# Designing a minibinder against a Helicobacter family 2 glycosyltransferase

The target is a glycosyltransferase family 2 protein from Helicobacter, and the sequence used here may be just one domain of it.

Target sequence: MLYTPPKLYVVVPCFNEEDVITQTLNRLLHKLHTMIESTLIAPQSAIVCIDDGSSDGTWQQINQFSPPPPTCAKSKESSLSLISLKLSRNFGY

The site centres on the target's largely hydrophobic strands L8 to C14 and S81 to L87, together with neighbouring loops and the helix face running from T24 to M35. An exposed strand offers a partner both backbone groups for hydrogen bonding and side chains to pack against.

Starting design, a minibinder of 69 residues: PKRKALAIIKPFDEETGEEEEYEFEYEEGEAESPLEIAAKLIRKNPKFREPTIIFLLNLHSPAALRFLQ

All structures and effects on binding described here are computed predictions, with no laboratory measurement behind them. Each variant is built on the running best, initially the starting design, and compared with it. Mutations always refer to the binder.

## 1. I8H+F55L+L57W

Looking at I8H+F55L+L57W, the predicted binding verdict is unfavorable. The mutations put a polar ring in the binder's first strand, shrink an aromatic residue in its third, and add a bulky indole to the following loop. Neither this variant nor the starting design can be placed reliably on the target, so contacts cannot explain the decline. The starting design stays.

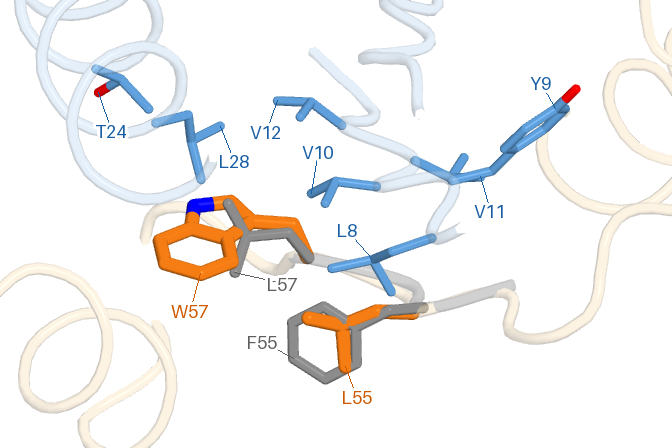
L57W and F55L near target V10, V12 and L28, with old side chains in gray, new ones in orange and target residues in blue. These views use one predicted model apiece and draw its polar contacts as dashes; some don't hold up in repeat predictions, and the text doesn't count them.

## 2. P34A+I53Q

P34A+I53Q yields a binder predicted to grip the target less firmly than the running best. The binder's first helix loses a proline, and its third strand trades a branched hydrocarbon for a polar amide. Losing a good strand former may matter, but the binding mode remains uncertain. Neither mutation is kept.

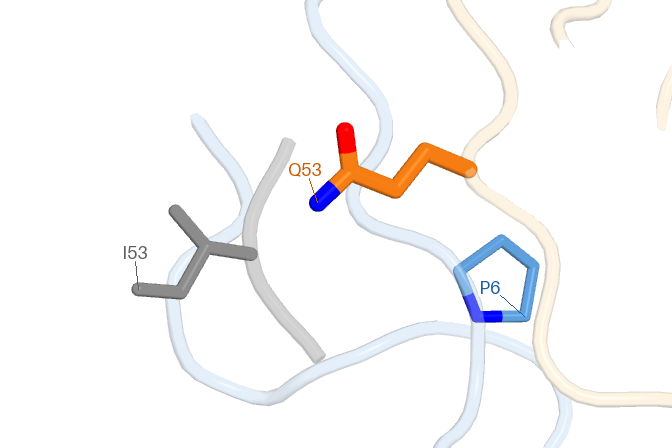
I53Q beside target P6, with the old binder overlaid on the new pose.

## 3. L6T+K10R

Swapping in L6T+K10R is expected to leave the design about as good a binder as before. It does now have a defined position: binder T6 pairs its backbone with target K86, and binder R10 with target L82. The arginine also hydrogen bonds to the backbone of target N63 and F65. A clearer pose evidently need not mean stronger predicted binding, and the starting design remains the running best.

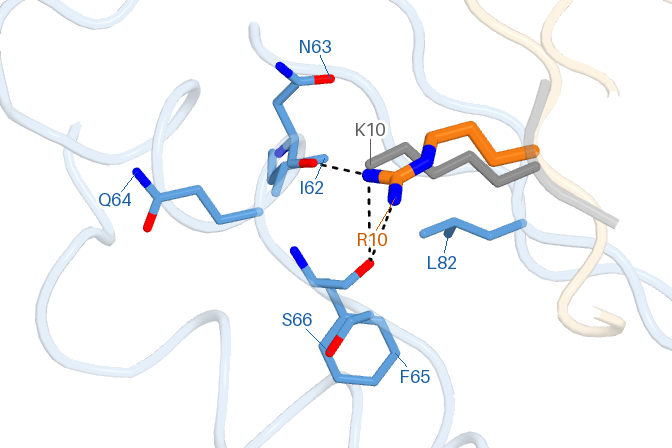
K10R with target N63, F65, S66 and L82.

## 4. L6Y+A7W+L57V

The L6Y+A7W+L57V variant shows reduced predicted binding and is dropped. It places large aromatics at consecutive positions in the binder's first strand and shortens a loop leucine. With no dependable pose before or after, the loss cannot be traced to a contact.

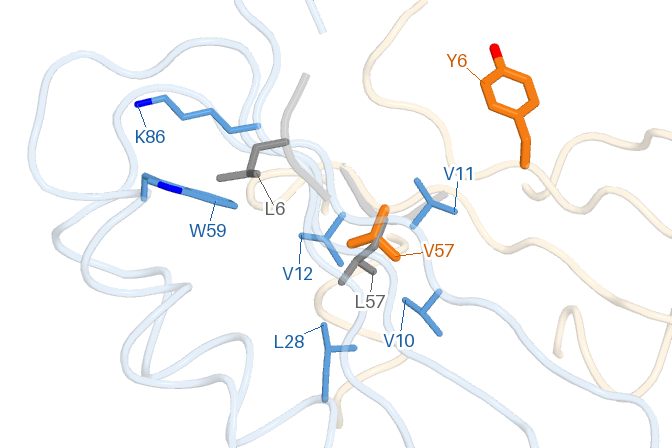
L57V and L6Y with target V10, V12, L28, W59 and K86.

## 5. I37V+T52A

For I37V+T52A, the computed binding verdict is favorable, and this variant becomes the running best. The binder now settles into a defined pose. Its loop residue A52 rests against target K7 and Y9, while V37, in its first helix, only grazes target L87.

A small methyl group may fit against the lysine's hydrocarbon stem and the tyrosine ring more easily than a branched, polar threonine. Both mutations trim a side chain, however, and neither is tested alone.

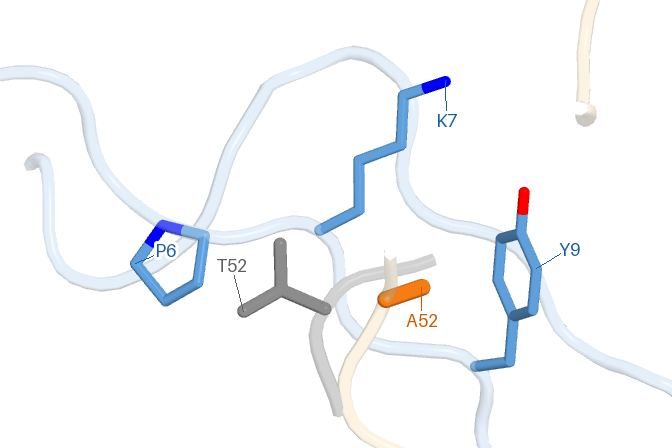
T52A beside target P6, K7 and Y9.

## 6. A7W+D13G+L57I

A7W+D13G+L57I gives a binder with a far weaker modelled grip, and it is discarded. In the running best, binder L57 nestles among target V10, V12 and L28 and pairs its backbone with target V11, whereas binder A7 and D13 make only glancing contact.

The variant has no reliable pose. Isoleucine branches closer to the backbone and may fit that hydrophobic patch poorly, though a bulky tryptophan or a flexible glycine could also upset the binder's first strand.

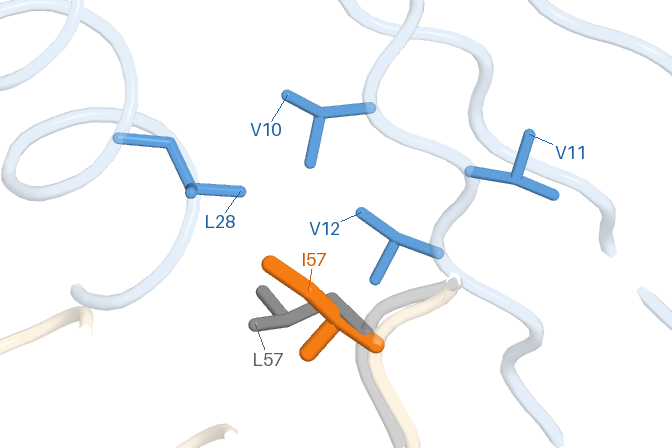
L57I among target V10, V11, V12 and L28.

## 7. I9L+K10I+P34A

Introducing I9L+K10I+P34A is predicted to leave a much weaker binder, so the running best stands. Beforehand, binder K10 hydrogen bonds to the backbone of target N63 and F65, binder I9 lies against target I83, and binder P34 meets target I50 and L87.

Afterwards the placement is uncertain. An isoleucine side chain cannot donate hydrogen bonds as lysine does, which is one plausible cost alongside altered packing at the other positions.

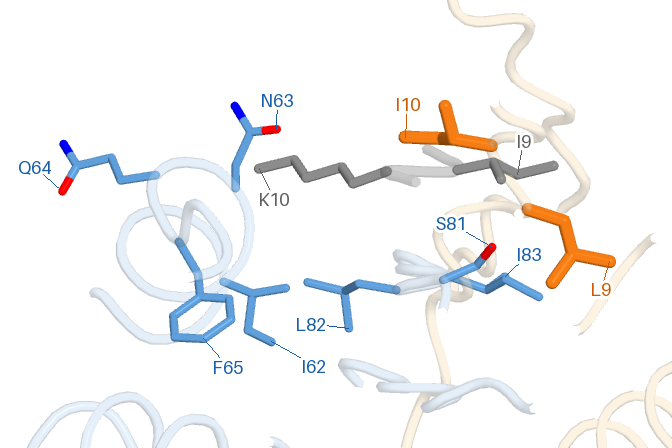
K10I and I9L near target N63, F65, L82 and I83, with the variant overlaid on the earlier design's pose.

## 8. I8T+K10N

The I8T+K10N variant shows reduced binding in the prediction and is not kept. Binder I8 originally leans on target W59 and pairs with the backbone of target S84, but the variant lacks a clear pose. Threonine offers the tryptophan less hydrophobic surface, and asparagine may be too short to reach the backbone of target N63 and F65 as the lysine does.

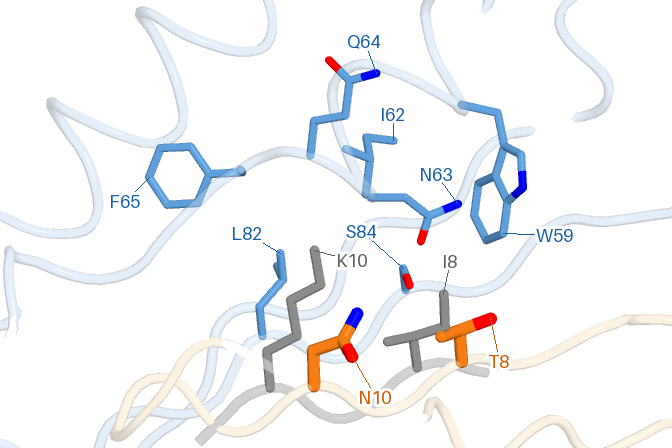
K10N and I8T with target W59, N63, F65, L82 and S84.

## 9. K10Y+F12Y+F67W

Looking at K10Y+F12Y+F67W, the predicted verdict is strongly unfavorable. In the running best, binder F12 sits against target L29, P67 and L80, and F67 in the binder's second helix meets target L28, K31 and M35.

The variant no longer docks convincingly and is set aside. An added hydroxyl or a larger ring may crowd these mostly nonpolar surfaces, and binder position 10 again loses its flexible, positively charged donor.

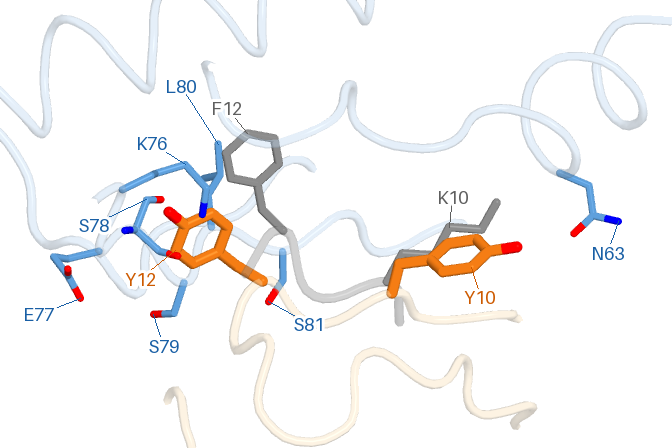
F12Y and K10Y near target N63, S78 and L80, with the variant superposed on the earlier design's pose.

## 10. K10R+P11I+E32G

K10R+P11I+E32G yields a binder predicted to grip the target far more firmly, and it becomes the running best. The pose shifts, with the binder's first strand sliding along its partner. Binder position 10 changes backbone partner from target L82 to S84, binder I8 now pairs with target K86, and binder L6 takes over target S88 from binder K4.

Binder R10 hydrogen bonds to target N63 and lies against target W59, which binder I8 leaves. Binder I11 packs against target I83, where the proline made only marginal contacts. Binder position 32 has no lasting target contact either way.

Proline lacks a backbone NH and distorts strands, so replacing it plausibly allows better pairing. The neutral result with K10R in variant 3 fits that reading, but no mutation is isolated.

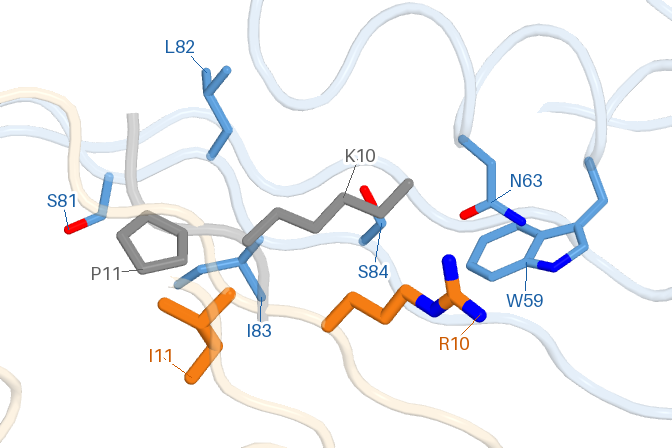
K10R and P11I with target W59, N63, I83 and S84, the old binder being overlaid on the new pose.

## 11. R3E+E14N+F55E

Swapping in R3E+E14N+F55E is expected to weaken binding greatly, and the variant is rejected. R3E removes a positive charge near target R89, but the glutamate finds no stable partner. Binder N14 gives up the glutamate's hydrogen bonds to target H33 and S78, bonding to target S79 and S81 instead.

Binder E55 keeps its backbone pairing with target Y9 and V11 but loses the phenylalanine's packing against target V10. A charge on this hydrophobic strand and the rearranged loop probably outweigh any relief from repulsion.

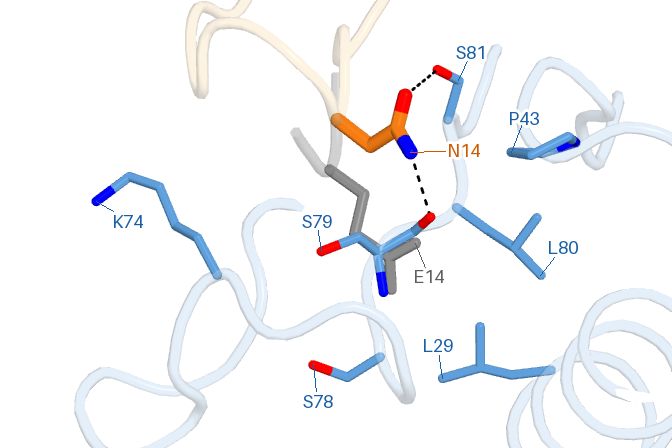
E14N near target S78, S79, L80 and S81.

## 12. I8W+F48L

The I8W+F48L variant shows sharply reduced predicted binding and is not carried forward. Binder W8 retains the backbone pairing and adds packing against target K86 and S88. Binder L48 still touches target I83 and gains a hydrogen bond from its backbone to target Y9, but loses contact with target S81.

Elsewhere, binder R10 exchanges target N63 for F65 and S66, while binder F12 and L35 part from target P68 and I50 respectively. The smaller side chain at binder position 48 may loosen the surrounding packing, though these mixed changes hardly account for so large a drop.

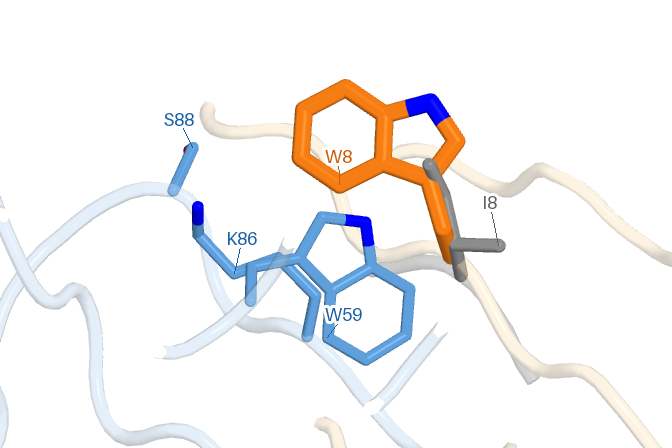
I8W with target W59, K86 and S88.

## 13. I8T+I11P+L59F

For I8T+I11P+L59F, the modelled binding verdict is strongly unfavorable, leaving the running best in place. Before the change, binder I11 contacts target I83, and binder L59 fits against target V12, E17 and T24. No trustworthy pose remains afterwards. Restoring the proline probably disrupts the strand, although a rigid ring at binder position 59 or the threonine at position 8 may contribute.

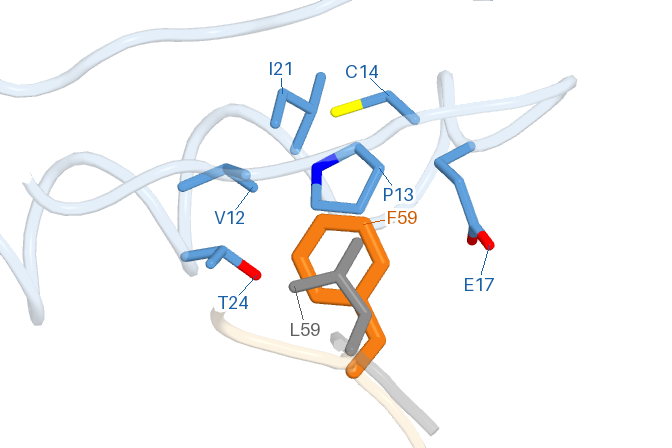
L59F among target V12, E17, I21 and T24.

## 14. I8W+E19I

I8W+E19I produces a binder computed to hold the target about as firmly as the running best, and it is not adopted. Binder W8 again lies across target K86 and S88. Binder I19 loses the glutamate's faint contact with target S66 and P67, and binder R10 loses its hydrogen bond to target N63.

Gains and losses may cancel. Because tryptophan is tolerated here, F48L becomes the likelier cause of the drop in variant 12.

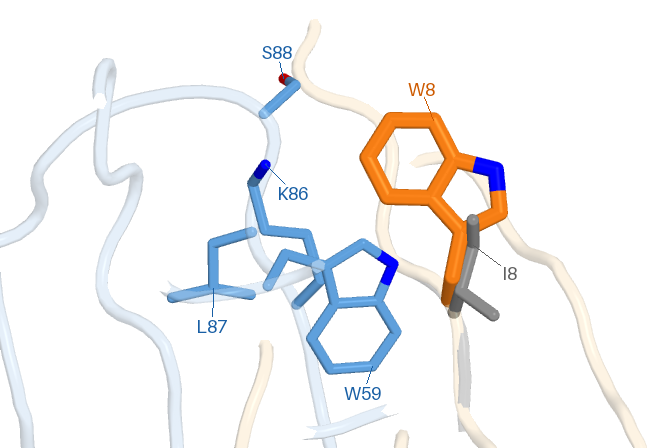
I8W beside target W59, K86, L87 and S88.

## 15. L6F+I11V+I42V

Introducing L6F+I11V+I42V is predicted to leave a roughly equally good binder, so the running best is unchanged. Binder F6 bonds to target S88 through its backbone, just as the leucine does, suggesting that the side chain matters little there. Binder V11 and V42 both still reach target I83, which appears to accept slightly smaller aliphatic neighbours.

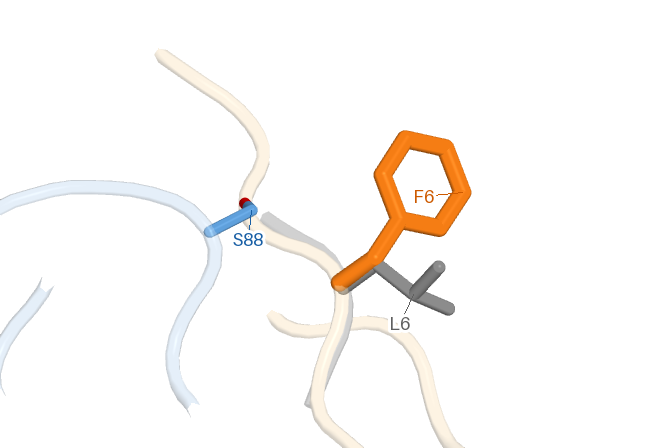
L6F next to target S88.

## 16. L35K+F48L

The L35K+F48L variant shows much poorer modelled binding and is discarded. In the running best, binder L35 rests on target I50 and Y93, and binder F48 covers target S81 and I83. The variant cannot be positioned with confidence. Lysine brings a charge to a hydrophobic contact, and F48L again accompanies a large loss, so either or both may be responsible.

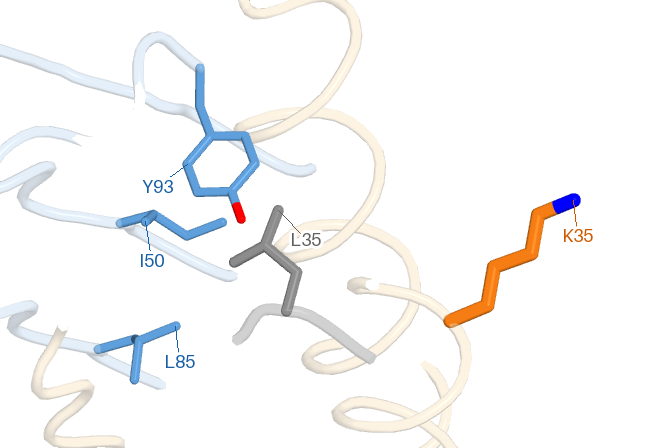
L35K near target I50, L85 and Y93, with the variant overlaid on the earlier design's pose.

## 17. E14M+I54V

Looking at E14M+I54V, the predicted binding verdict is unfavorable, and neither mutation is kept. Binder M14 preserves backbone pairing with target L80 and finds nonpolar contacts with target L29, P67 and L82, but forfeits the hydrogen bonds to target H33 and S78. Binder V54 only brushes target Y9, against which the isoleucine packs, and binder R10 lets go of target N63. The new hydrophobic contacts apparently do not repay these losses.

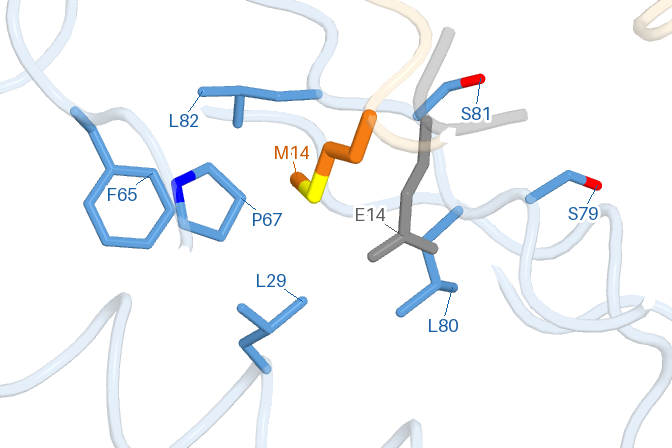
E14M with target L29, P67, L80 and L82.

## 18. L6T+I8W+E15K

L6T+I8W+E15K yields a binder predicted to grip the target more firmly, and all three mutations are kept. Binder T6 maintains the backbone bonds to target S88, and binder W8 adds packing against target K86 and S88. Binder K15 stays against target S79 and gains a hydrogen bond to the backbone of target K76. This time binder R10 retains target N63 while also reaching the backbone of target S66.

L6T and I8W each appear in an earlier neutral variant, so the lysine's donor group may make the difference. The gain could equally depend on the combination.

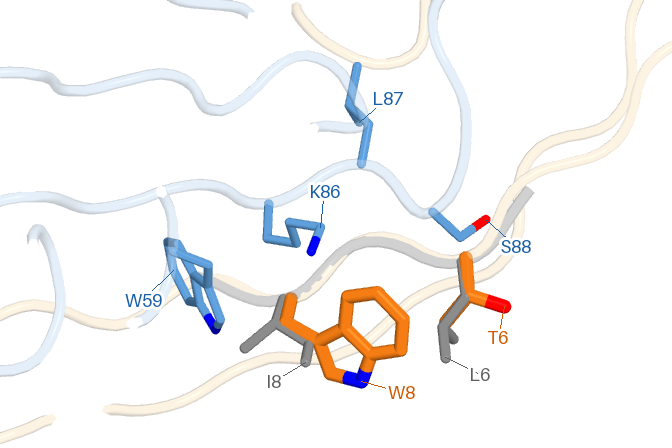
I8W and L6T with target W59, K86, L87 and S88.

## The final design

Variant 18 is the overall best, with far stronger predicted binding than the starting design and a confidently modelled interface. It carries L6T+I8W+K10R+P11I+E15K+E32G+I37V+T52A.

Final sequence: PKRKATAWIRIFDEKTGEEEEYEFEYEEGEAGSPLEVAAKLIRKNPKFREPAIIFLLNLHSPAALRFLQ

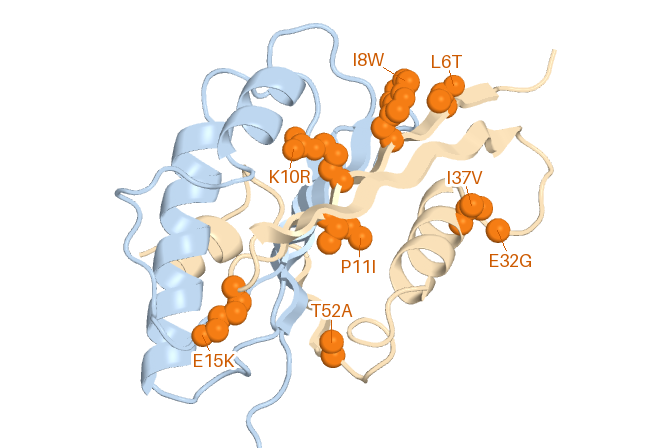
The whole final complex, with the target in pale blue, the binder in pale orange and side chains that differ from the start as orange spheres.

## What this target wants from a binder

The predictions favor backbone pairing along both of the site's main strands. Binder positions 6, 8, 10, 12 and 14 pair with target S88, K86, S84, L82 and L80 respectively, while binder positions 53, 55 and 57 run along target K7, Y9 and V11.

Side chain preferences are inferences, since every variant combines mutations. The favored designs surround the pairing with hydrophobic residues: binder I11, I42 and F48 around target I83, binder L35 on target I50 and Y93, and binder F55, L57 and L59 over target V10 and V12. Binder F12 covers target P67 and L82, binder F67 meets the target helix at L28 and M35, and a small alanine suits binder position 52.

Polar groups are favored where they reach a partner: binder R10 at target N63, binder E14 at target H33 and S78, and binder K15 at the backbone of target K76. Binder position 6 is fairly permissive, position 8 accepts isoleucine or tryptophan, and positions 11 and 42 tolerate valine.

In the binder, the predictions argue against proline at 11, charges at 35 or 55, leucine at 48, uncharged replacements at 10 or 14, and bulkier aromatics at 12, 59 or 67.